The starting design was a 112-residue nanobody that had no reliable predicted position on its target, a DUF3795 domain-containing protein from unclassified Candidatus Cloacimonadota. All structures and outcomes here were computed, with no binding measured.

Target sequence: MAKLLSACGLDCPTCECYLATISNDPEQKADIAKRWSTNYHAEIKAEDINCEGCMSTGKRFSWTEQCPIRACVVAKGYENCSQCADFPCPTNQFLYDAVPAAKLNIEELRK

Starting nanobody: EVQLVESGGGLVQAGGSLRLSCVASGIKSHFFLMAWYRQPPGNERDWVATIFFPIPILADSVKGRFTVSRDNAKNTLYLQMNSLEPEDTATYYCWDVFWRIWGQGTLVTVSS

Modelled complex:
């Protein structure tokens, strides 16, 4: 499966919400909704499990609207952090401490 | 005024457990883009765990022993620490990515 990068450099096909969206599998969506509701003490329904990528024009999981990395990329009119002269920055560095693969994906685009 | 307040630290014997809390006030945070760091005595601050919704991510040194979670209704980030070791002794801080602020820290001391 070809990579589809989020604003920060995560590969969306590695996300279970994205995969459940592409497969359109109601049991997978219900399972995700139950686990996320428990893990985050939230009311997430199976019909909320839709995401075609945080930078897509299609459906996005609603909580992506609140991501400060995505908000920055959208405000600057970029596709992702690779286009930012200030990369890497304090806003995305915390993620890269935890998920180096996301940083590598962005760095590859900057070559 | 936006504040982060950590609590739950204390003295515990090796093998014990503690649960740290970080309460955000002055903001309605829906998130998920918060982290735990720790500063051992005389050392630099090290990353411990991040909630990057929907993924809780742990440093290799604490995987299997610590978990991170968030209660969105209470605007609170948690760090559950099990099987504590003396090397876990540190002041633990929470960090909010959006506001770029640290809490005041809560001291965890693990005695052997």
């Amino acid at each position: 499966m070809a990579k589809l990068l989020s604003a920060c450099g995560l590969d969306c096909p590695t996300c279970e919400c994205y995969l459940a969206t592409i497969s359109n599998d109601p049991e997978q969506k219900a399972d995700i909704a139950k686990r996320w509701s428990t893990n985050y003490h939230a009311e997430i329904k199976a019909e909320d499990i839709n995401c075609e990528g945080c930078m897509s024009t299609g459906k996005r999981f609603s909580w992506t609207e609140q991501c400060p990395i995505r908000a920055c990329v959208v405000a600057k009119g970029y596709e992702n952090c690779s286009q930012c002269a200030d990369f890497p920055c304090p806003t995305n560095q915390f993620l890269y401490d935890a998920v180096p693969a996301a940083k590598l994906n962005i760095e590859e685009l900057r070559k | 005024e936006v504040q982060l307040v950590e609590s739950g630290g204390g003295l515990v014997q090796a093998g014990g457990s503690l649960r740290l809390s970080c309460v955000a006030s002055g903001i309605k945070s829906h998130f998920f883009l918060m982290a735990w760091y720790r500063q051992p005595p005389g050392n630099e601050r090290d990353w411990v765990a991040t909630i990057f919704f929907p993924i809780p991510i742990l440093a290799d040194s604490v995987k299997g022993r610590f978990t991170v979670s968030r209660d969105n209704a209470k605007n609170t980030l948690y760090l559950q620490m099990n099987s504590l070791e003396p090397e876990d002794t540190a002041t633990y801080y929470c960090w909010d990515v959006f506001w770029r602020i640290w809490g005041q820290g809560t001291l965890v001391t693990v005695s052997s």

Residues are numbered sequentially along each chain, without an antibody numbering scheme.

## Mutant 1: position 97

Changing the binder's Val97 to Pro in CDR3 ranked higher than the start, giving a new running best. A credible pose appeared, with Pro97 against the target's Phe94. Proline stiffens a loop and stacks well on aromatic rings, and either property may have helped.

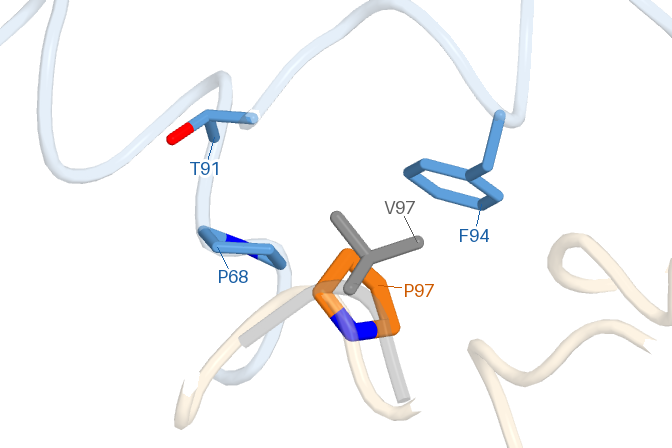
Val97 to Pro near the target's Pro68, Thr91 and Phe94, with the old side chain in gray, the new one in orange and the target in blue. Dashes in these pictures mark polar contacts in a single prediction; a bond that most other predictions lack is treated as absent in the text.

## Mutant 2: positions 56 and 97

Pro56 to Phe in CDR2, together with Pro97 to Asn, ranked lower. The prolines had rested on the target's Asn39 and Phe94, respectively, and without them the pose became uncertain. Polar, more flexible asparagine may suit Phe94 poorly, though either change could have been responsible.

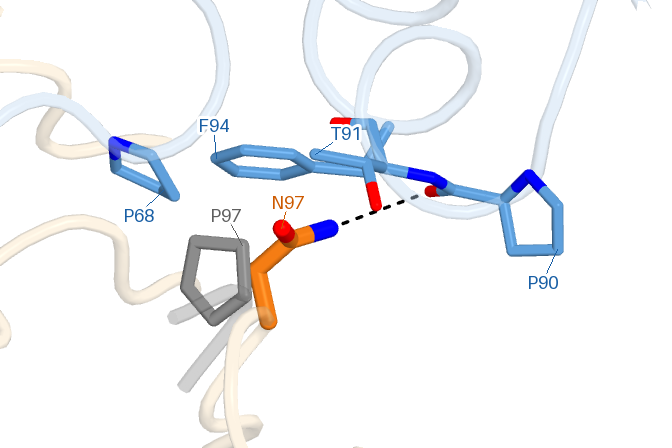
Pro97 to Asn beside the target's Pro68, Pro90, Thr91 and Phe94.

## Mutant 3: positions 52 and 98

With Phe52 to Tyr in CDR2 and Phe98 to Ile in CDR3, the modelled interaction got weaker. Phe52 had nestled among the target's Leu10, Phe94 and Leu95, and Phe98 against its Pro68. No dependable pose remained, perhaps because tyrosine's hydroxyl crowded a greasy site or isoleucine offered no flat ring.

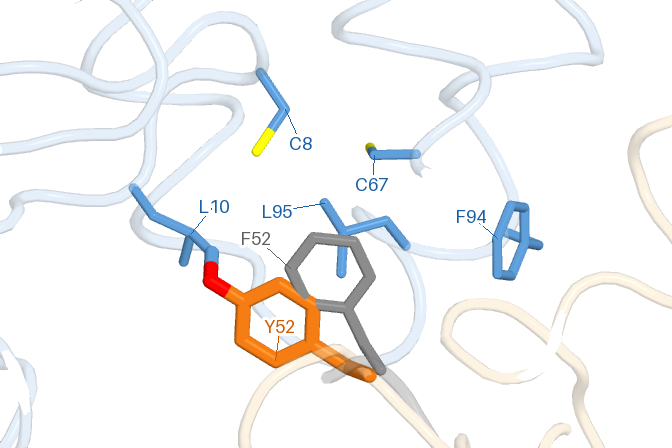
Phe52 to Tyr with the target's Leu10, Phe94 and Leu95.

## Mutant 4: positions 54 and 98

Pro54 to Gly in CDR2 and Phe98 to Trp were computed to be favorable, and both were carried forward. Where Phe98 had met only the target's Pro68, the broader tryptophan also covered Gln66, Cys67 and Ala71, a plausible source of the gain. Gly54 gave up proline's packing on the target's Trp36 and Tyr40 and its backbone hydrogen bond to Tyr40, while the binder's Ile55 moved against that tyrosine.

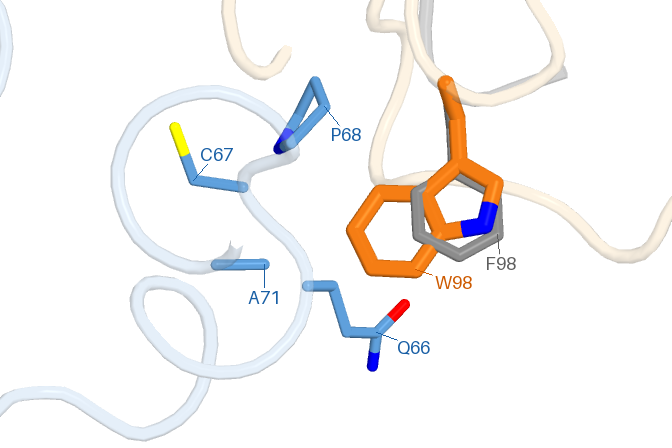
Phe98 to Trp alongside the target's Gln66, Cys67, Pro68 and Ala71.

## Mutant 5: position 50

Thr50 to Met in CDR2 ranked far lower. Threonine had hydrogen-bonded to the backbone of the target's Phe94 while fitting against Phe94 and Ala98. Methionine is longer and lacks the hydroxyl, which probably explains why the nanobody no longer settled into place.

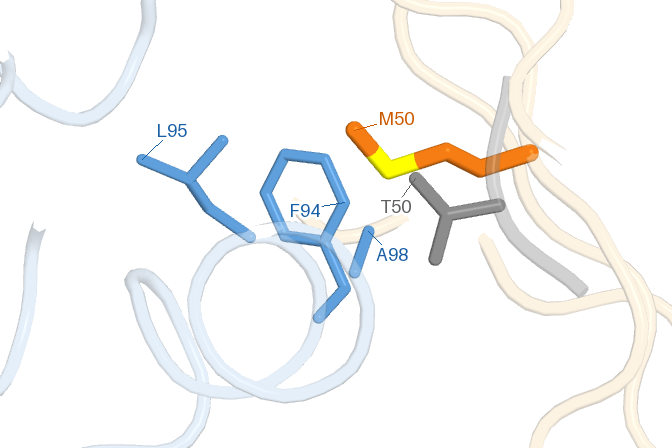
Thr50 to Met near the target's Phe94, Leu95 and Ala98.

## Mutant 6: positions 53 and 98

Phe53 to Met in CDR2, paired with Trp98 to Leu, weakened the modelled interaction. Met53 kept the target's Trp63 but lost Cys67, and Leu98 only grazed Pro68 where tryptophan had spanned Gln66 to Ala71. Both changes removed an aromatic face, so lost packing was the likely cost.

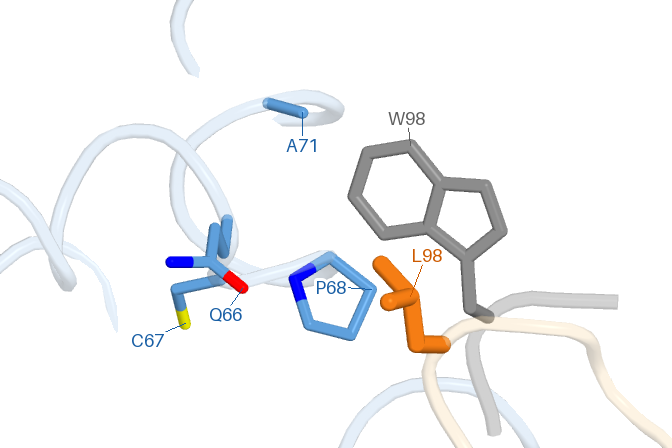
Trp98 to Leu by the target's Gln66, Cys67, Pro68 and Ala71.

## Mutant 7: positions 30 and 52

His30 to Gly in CDR1 and Phe52 to His ranked higher and joined the running best. Position 30 only brushed the target's Gln66 either way, and the smaller His52 kept Leu95 but lost Leu10 and Phe94. The benefit may have come from CDR2 resettling: Ile51 met the target's Tyr40, Ile55 shifted from Tyr40 to Trp36, and Gly54 made a backbone hydrogen bond to Asn39.

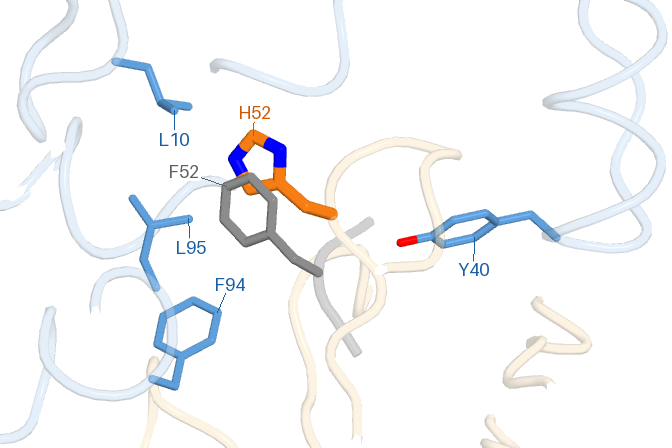
Phe52 to His among the target's Leu10, Tyr40, Phe94 and Leu95.

## Mutant 8: positions 35 and 97

Ala35 to Gly in CDR1 with Pro97 to Met was computed to be strongly unfavorable. Both original residues had touched the target's Phe94, and the proline also reached Pro68 and Thr91. Removing a methyl group and a rigid ring plausibly undid that snug fit, and the pose was no longer well defined.

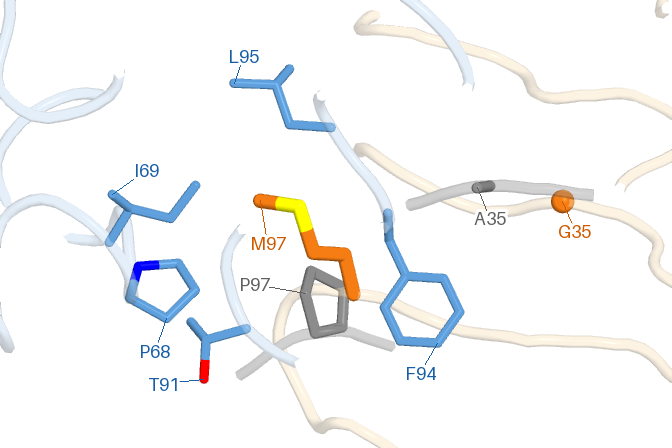
Pro97 to Met and Ala35 to Gly around the target's Pro68, Thr91 and Phe94.

## Mutant 9: positions 30 and 54

The modelled interaction got much weaker with Gly30 to Pro and Gly54 to Ser, leaving no trustworthy pose. Gly30 had merely skimmed the target's Gln66, while the backbone of Gly54 had bonded to Asn39. Either replacement could have restricted a loop shape that glycine allowed.

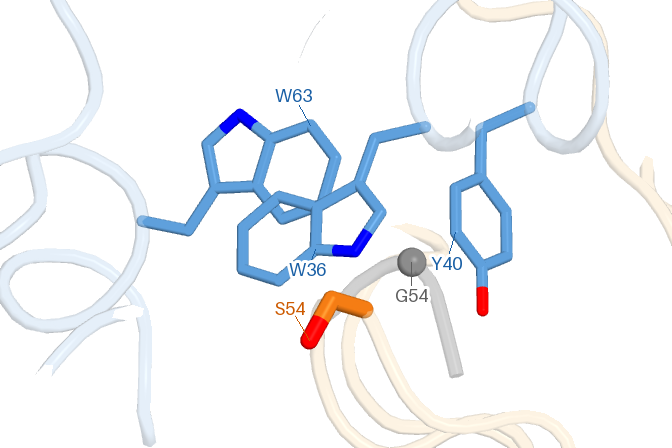
Gly54 to Ser near the target's Trp36, Tyr40 and Trp63.

## Mutant 10: positions 29 and 55

Ser29 to Gln in CDR1 and Ile55 to Gly ranked about level with the running best and were not kept. Position 29 stayed at the fringe of the target's Gln66. Gly55 lost the packing on Trp36, and it and His52 formed backbone hydrogen bonds to the target's Tyr40, while the binder's Gly54, Pro56 and Arg70 let go of Asn39. Gains and losses seemed to cancel.

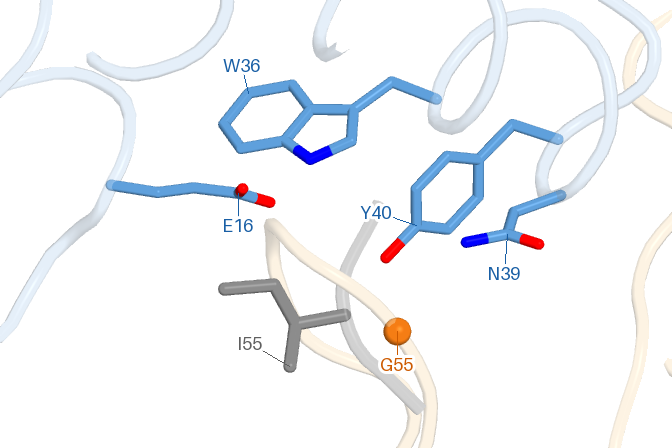
Ile55 to Gly with the target's Trp36, Asn39 and Tyr40.

## Mutant 11: positions 30 and 50

Combining Gly30 to Ala with Thr50 to Tyr ranked far lower, and the nanobody's placement became uncertain. Gly30 had hardly met the target, whereas Thr50 had sat against its Phe94 and Ala98. Excess bulk at position 50 would fit the methionine result, although the alanine may have contributed.

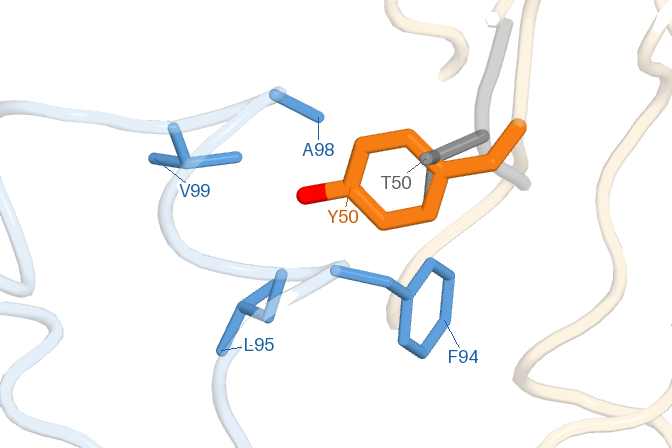
Thr50 to Tyr beside the target's Phe94, Leu95, Ala98 and Val99.

## Mutant 12: positions 33 and 55

Leu33 to Ala in CDR1 and Ile55 to Leu strengthened the modelled interaction, and both were retained. Leu33 had lain against the target's Cys67, Pro68 and Phe94, and Ile55 against Trp36, yet neither replacement made a consistent contact. The binder also lost Gly54's bond to Asn39 and Trp95's packing on Phe94. The contacts did not explain this gain.

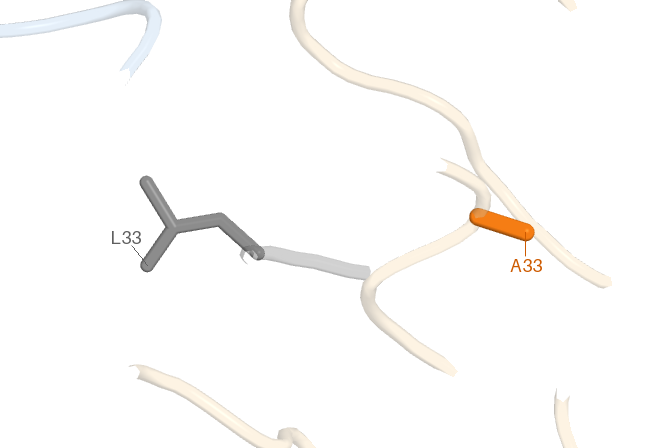
Leu33 to Ala, with the old binder laid onto the new pose and no target residue close enough to draw.

## Mutant 13: position 56

On its own, Pro56 to Leu was computed to be favorable and entered the running best. Proline had by now only a glancing contact with the target's Asn39, but leucine packed against it, and neighboring Leu55 reached the target's Leu10. A longer side chain and freer backbone may have let CDR2 sit closer.

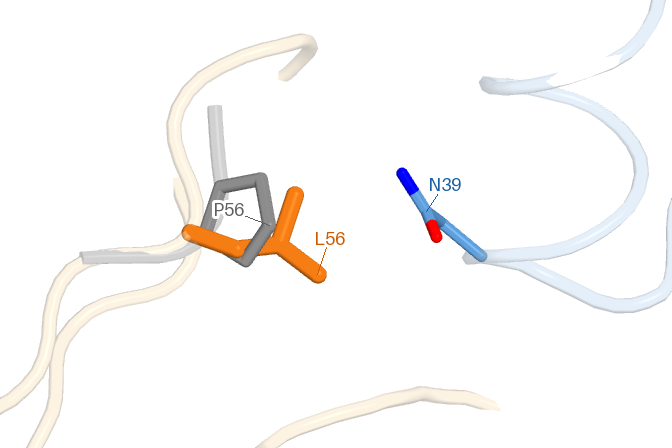
Pro56 to Leu next to the target's Asn39.

## Mutant 14: position 100

Swapping Arg100 to Lys in CDR3 left the ranking essentially unchanged, so arginine stayed. It had lain on the target's Pro90 and hydrogen-bonded to Thr91, while lysine made only slight contact with Thr91. Those interactions apparently added little.

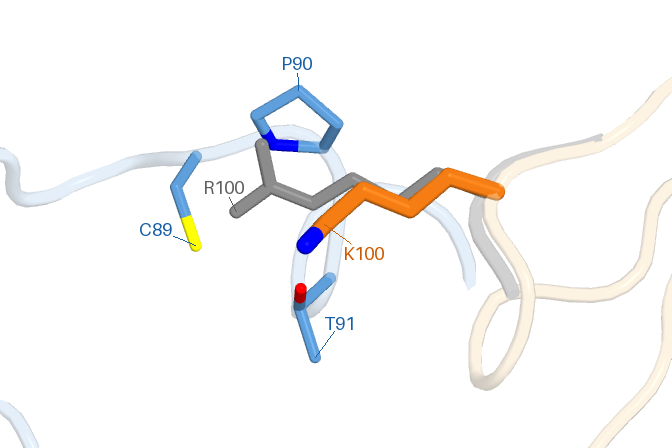
Arg100 to Lys near the target's Cys89, Pro90 and Thr91.

## Mutant 15: positions 51 and 55

Ile51 to Val and Leu55 to His, both in CDR2, ranked lower. Valine still met the target's Tyr40, but the more polar His55 left Leu10 for Cys15. Phe53 also lost the target's Trp36, and framework Arg70 lost a backbone hydrogen bond with His41, suggesting that the disturbance spread beyond the changed residues.

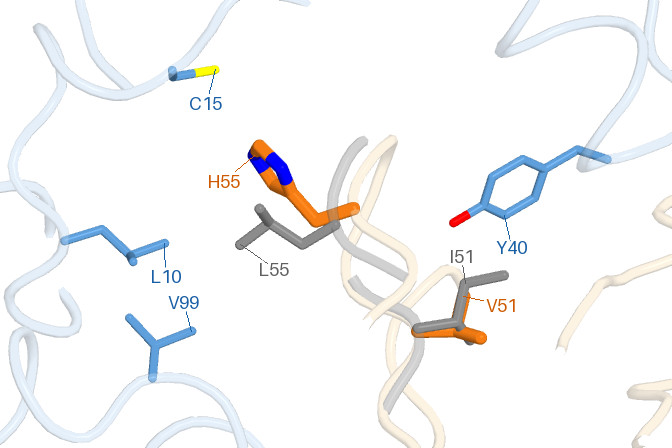
Ile51 to Val and Leu55 to His with the target's Leu10, Cys15, Tyr40 and Val99.

## Mutant 16: position 54

Gly54 to Trp was computed to be unfavorable. Glycine had only grazed the target's Trp36, whereas tryptophan pressed on Cys15 and Trp36 and made a backbone hydrogen bond to Tyr40. The binder's His52 and Leu56 gained contacts too, but Phe32 and Ile51 lost Tyr40, and Phe53 lost Trp36. The large ring seems to have displaced more useful packing than it supplied.

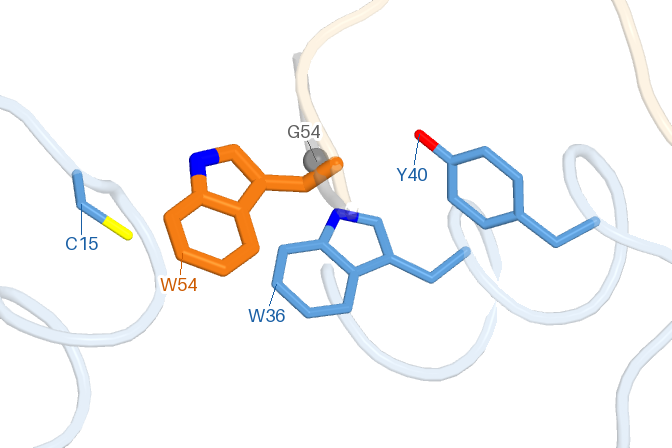
Gly54 to Trp by the target's Cys15, Trp36 and Tyr40.

## Mutant 17: positions 50 and 100

Thr50 to Arg with Arg100 to Leu made the modelled interaction far weaker. No convincing pose remained to preserve threonine's hold on the target's Phe94 and Ala98, or Arg100's on Pro90 and Thr91. Since position 100 had tolerated lysine, the long, charged Arg50 was the likelier cause.

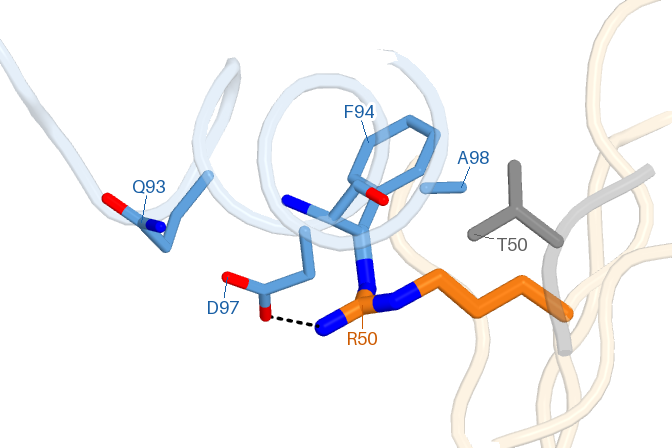
Thr50 to Arg near the target's Gln93, Phe94, Asp97 and Ala98.

## Mutant 18: positions 57 and 100

Ile57 to Leu in CDR2 and Arg100 to Phe were computed to be roughly neutral and were not adopted. Leucine met the target's Ala98 as isoleucine had. Phe100 lay on Pro90 and Thr91 without arginine's hydrogen bond, again suggesting that the bond was dispensable.

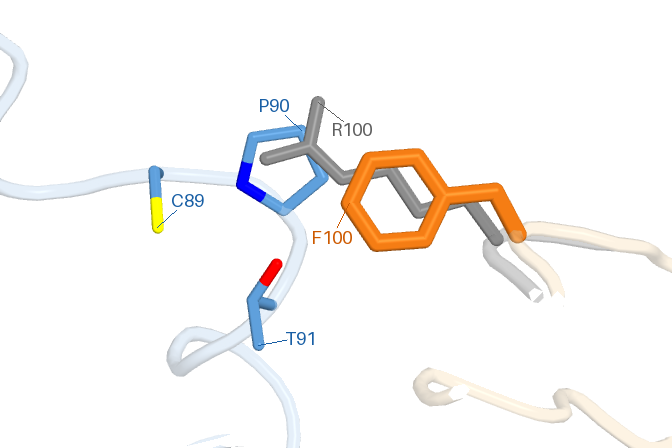
Arg100 to Phe alongside the target's Cys89, Pro90 and Thr91.

## Mutant 19: positions 28 and 32

Lys28 to Ser and Phe32 to Asn, both in CDR1, ranked much the same as the running best, which stood. Position 28 had no lasting target contact in either form. Asn32 lost the target's Gln66 but kept Tyr40 and Trp63, so a ring did not appear essential there.

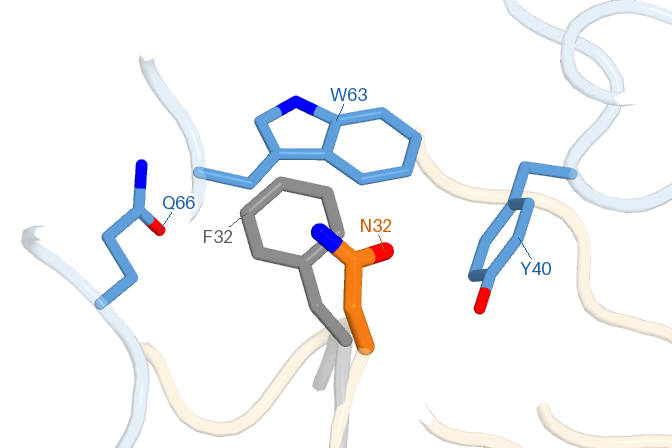
Phe32 to Asn with the target's Tyr40, Trp63 and Gln66.

## What this target wants

The overall best was mutant 13, which ranked far above the start and had a confidently predicted interface. It carried Gly30, Ala33, His52, Gly54, Leu55, Leu56, Pro97 and Trp98.

Final nanobody: EVQLVESGGGLVQAGGSLRLSCVASGIKSGFFAMAWYRQPPGNERDWVATIHFGLLILADSVKGRFTVSRDNAKNTLYLQMNSLEPEDTATYYCWDPWWRIWGQGTLVTVSS

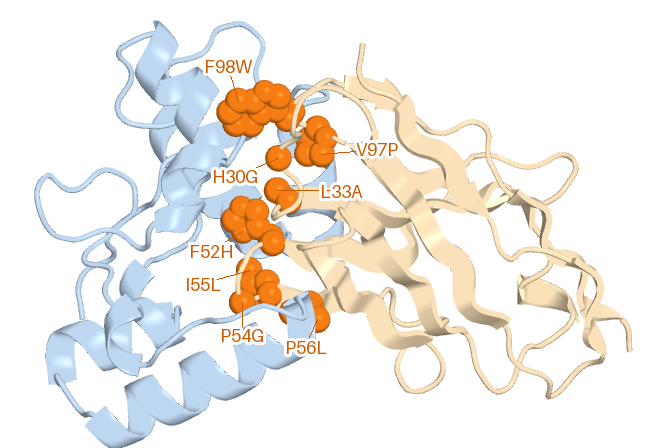
The whole final complex, with the target in pale blue, the binder in pale orange and side chains that differ from the start as orange spheres.

The predictions favored compact residues around the target's Phe94: the binder's Ala33, Ala35, Thr50, His52 and Pro97. The clearest single-change evidence supported a small hydrogen-bonding threonine at 50 and a rigid proline at 97. Broad aromatic side chains appeared to suit the neighboring surface, with binder Trp98 over the target's Gln66 to Ala71 and Phe53 against its Trp36, Trp63, Thr64 and Cys67, though both were tested only in paired changes.

Elsewhere in CDR2, the predictions favored glycine at 54 and aliphatic side chains at 51, 55 and 56, facing the target's Tyr40, Leu10 and Asn39, respectively. The unchanged framework added backbone hydrogen bonds from Arg70 and Asn72 to the target's Asn39 to His41, and a hydrogen bond from Tyr37 to its Asp97.

Binder positions 28, 29, 32, 57 and 100 looked tolerant. The predictions argued against larger residues at 50, bulk at 54 and giving up Pro97, and against adding contacts at the expense of existing packing on the target's Trp36 and Tyr40.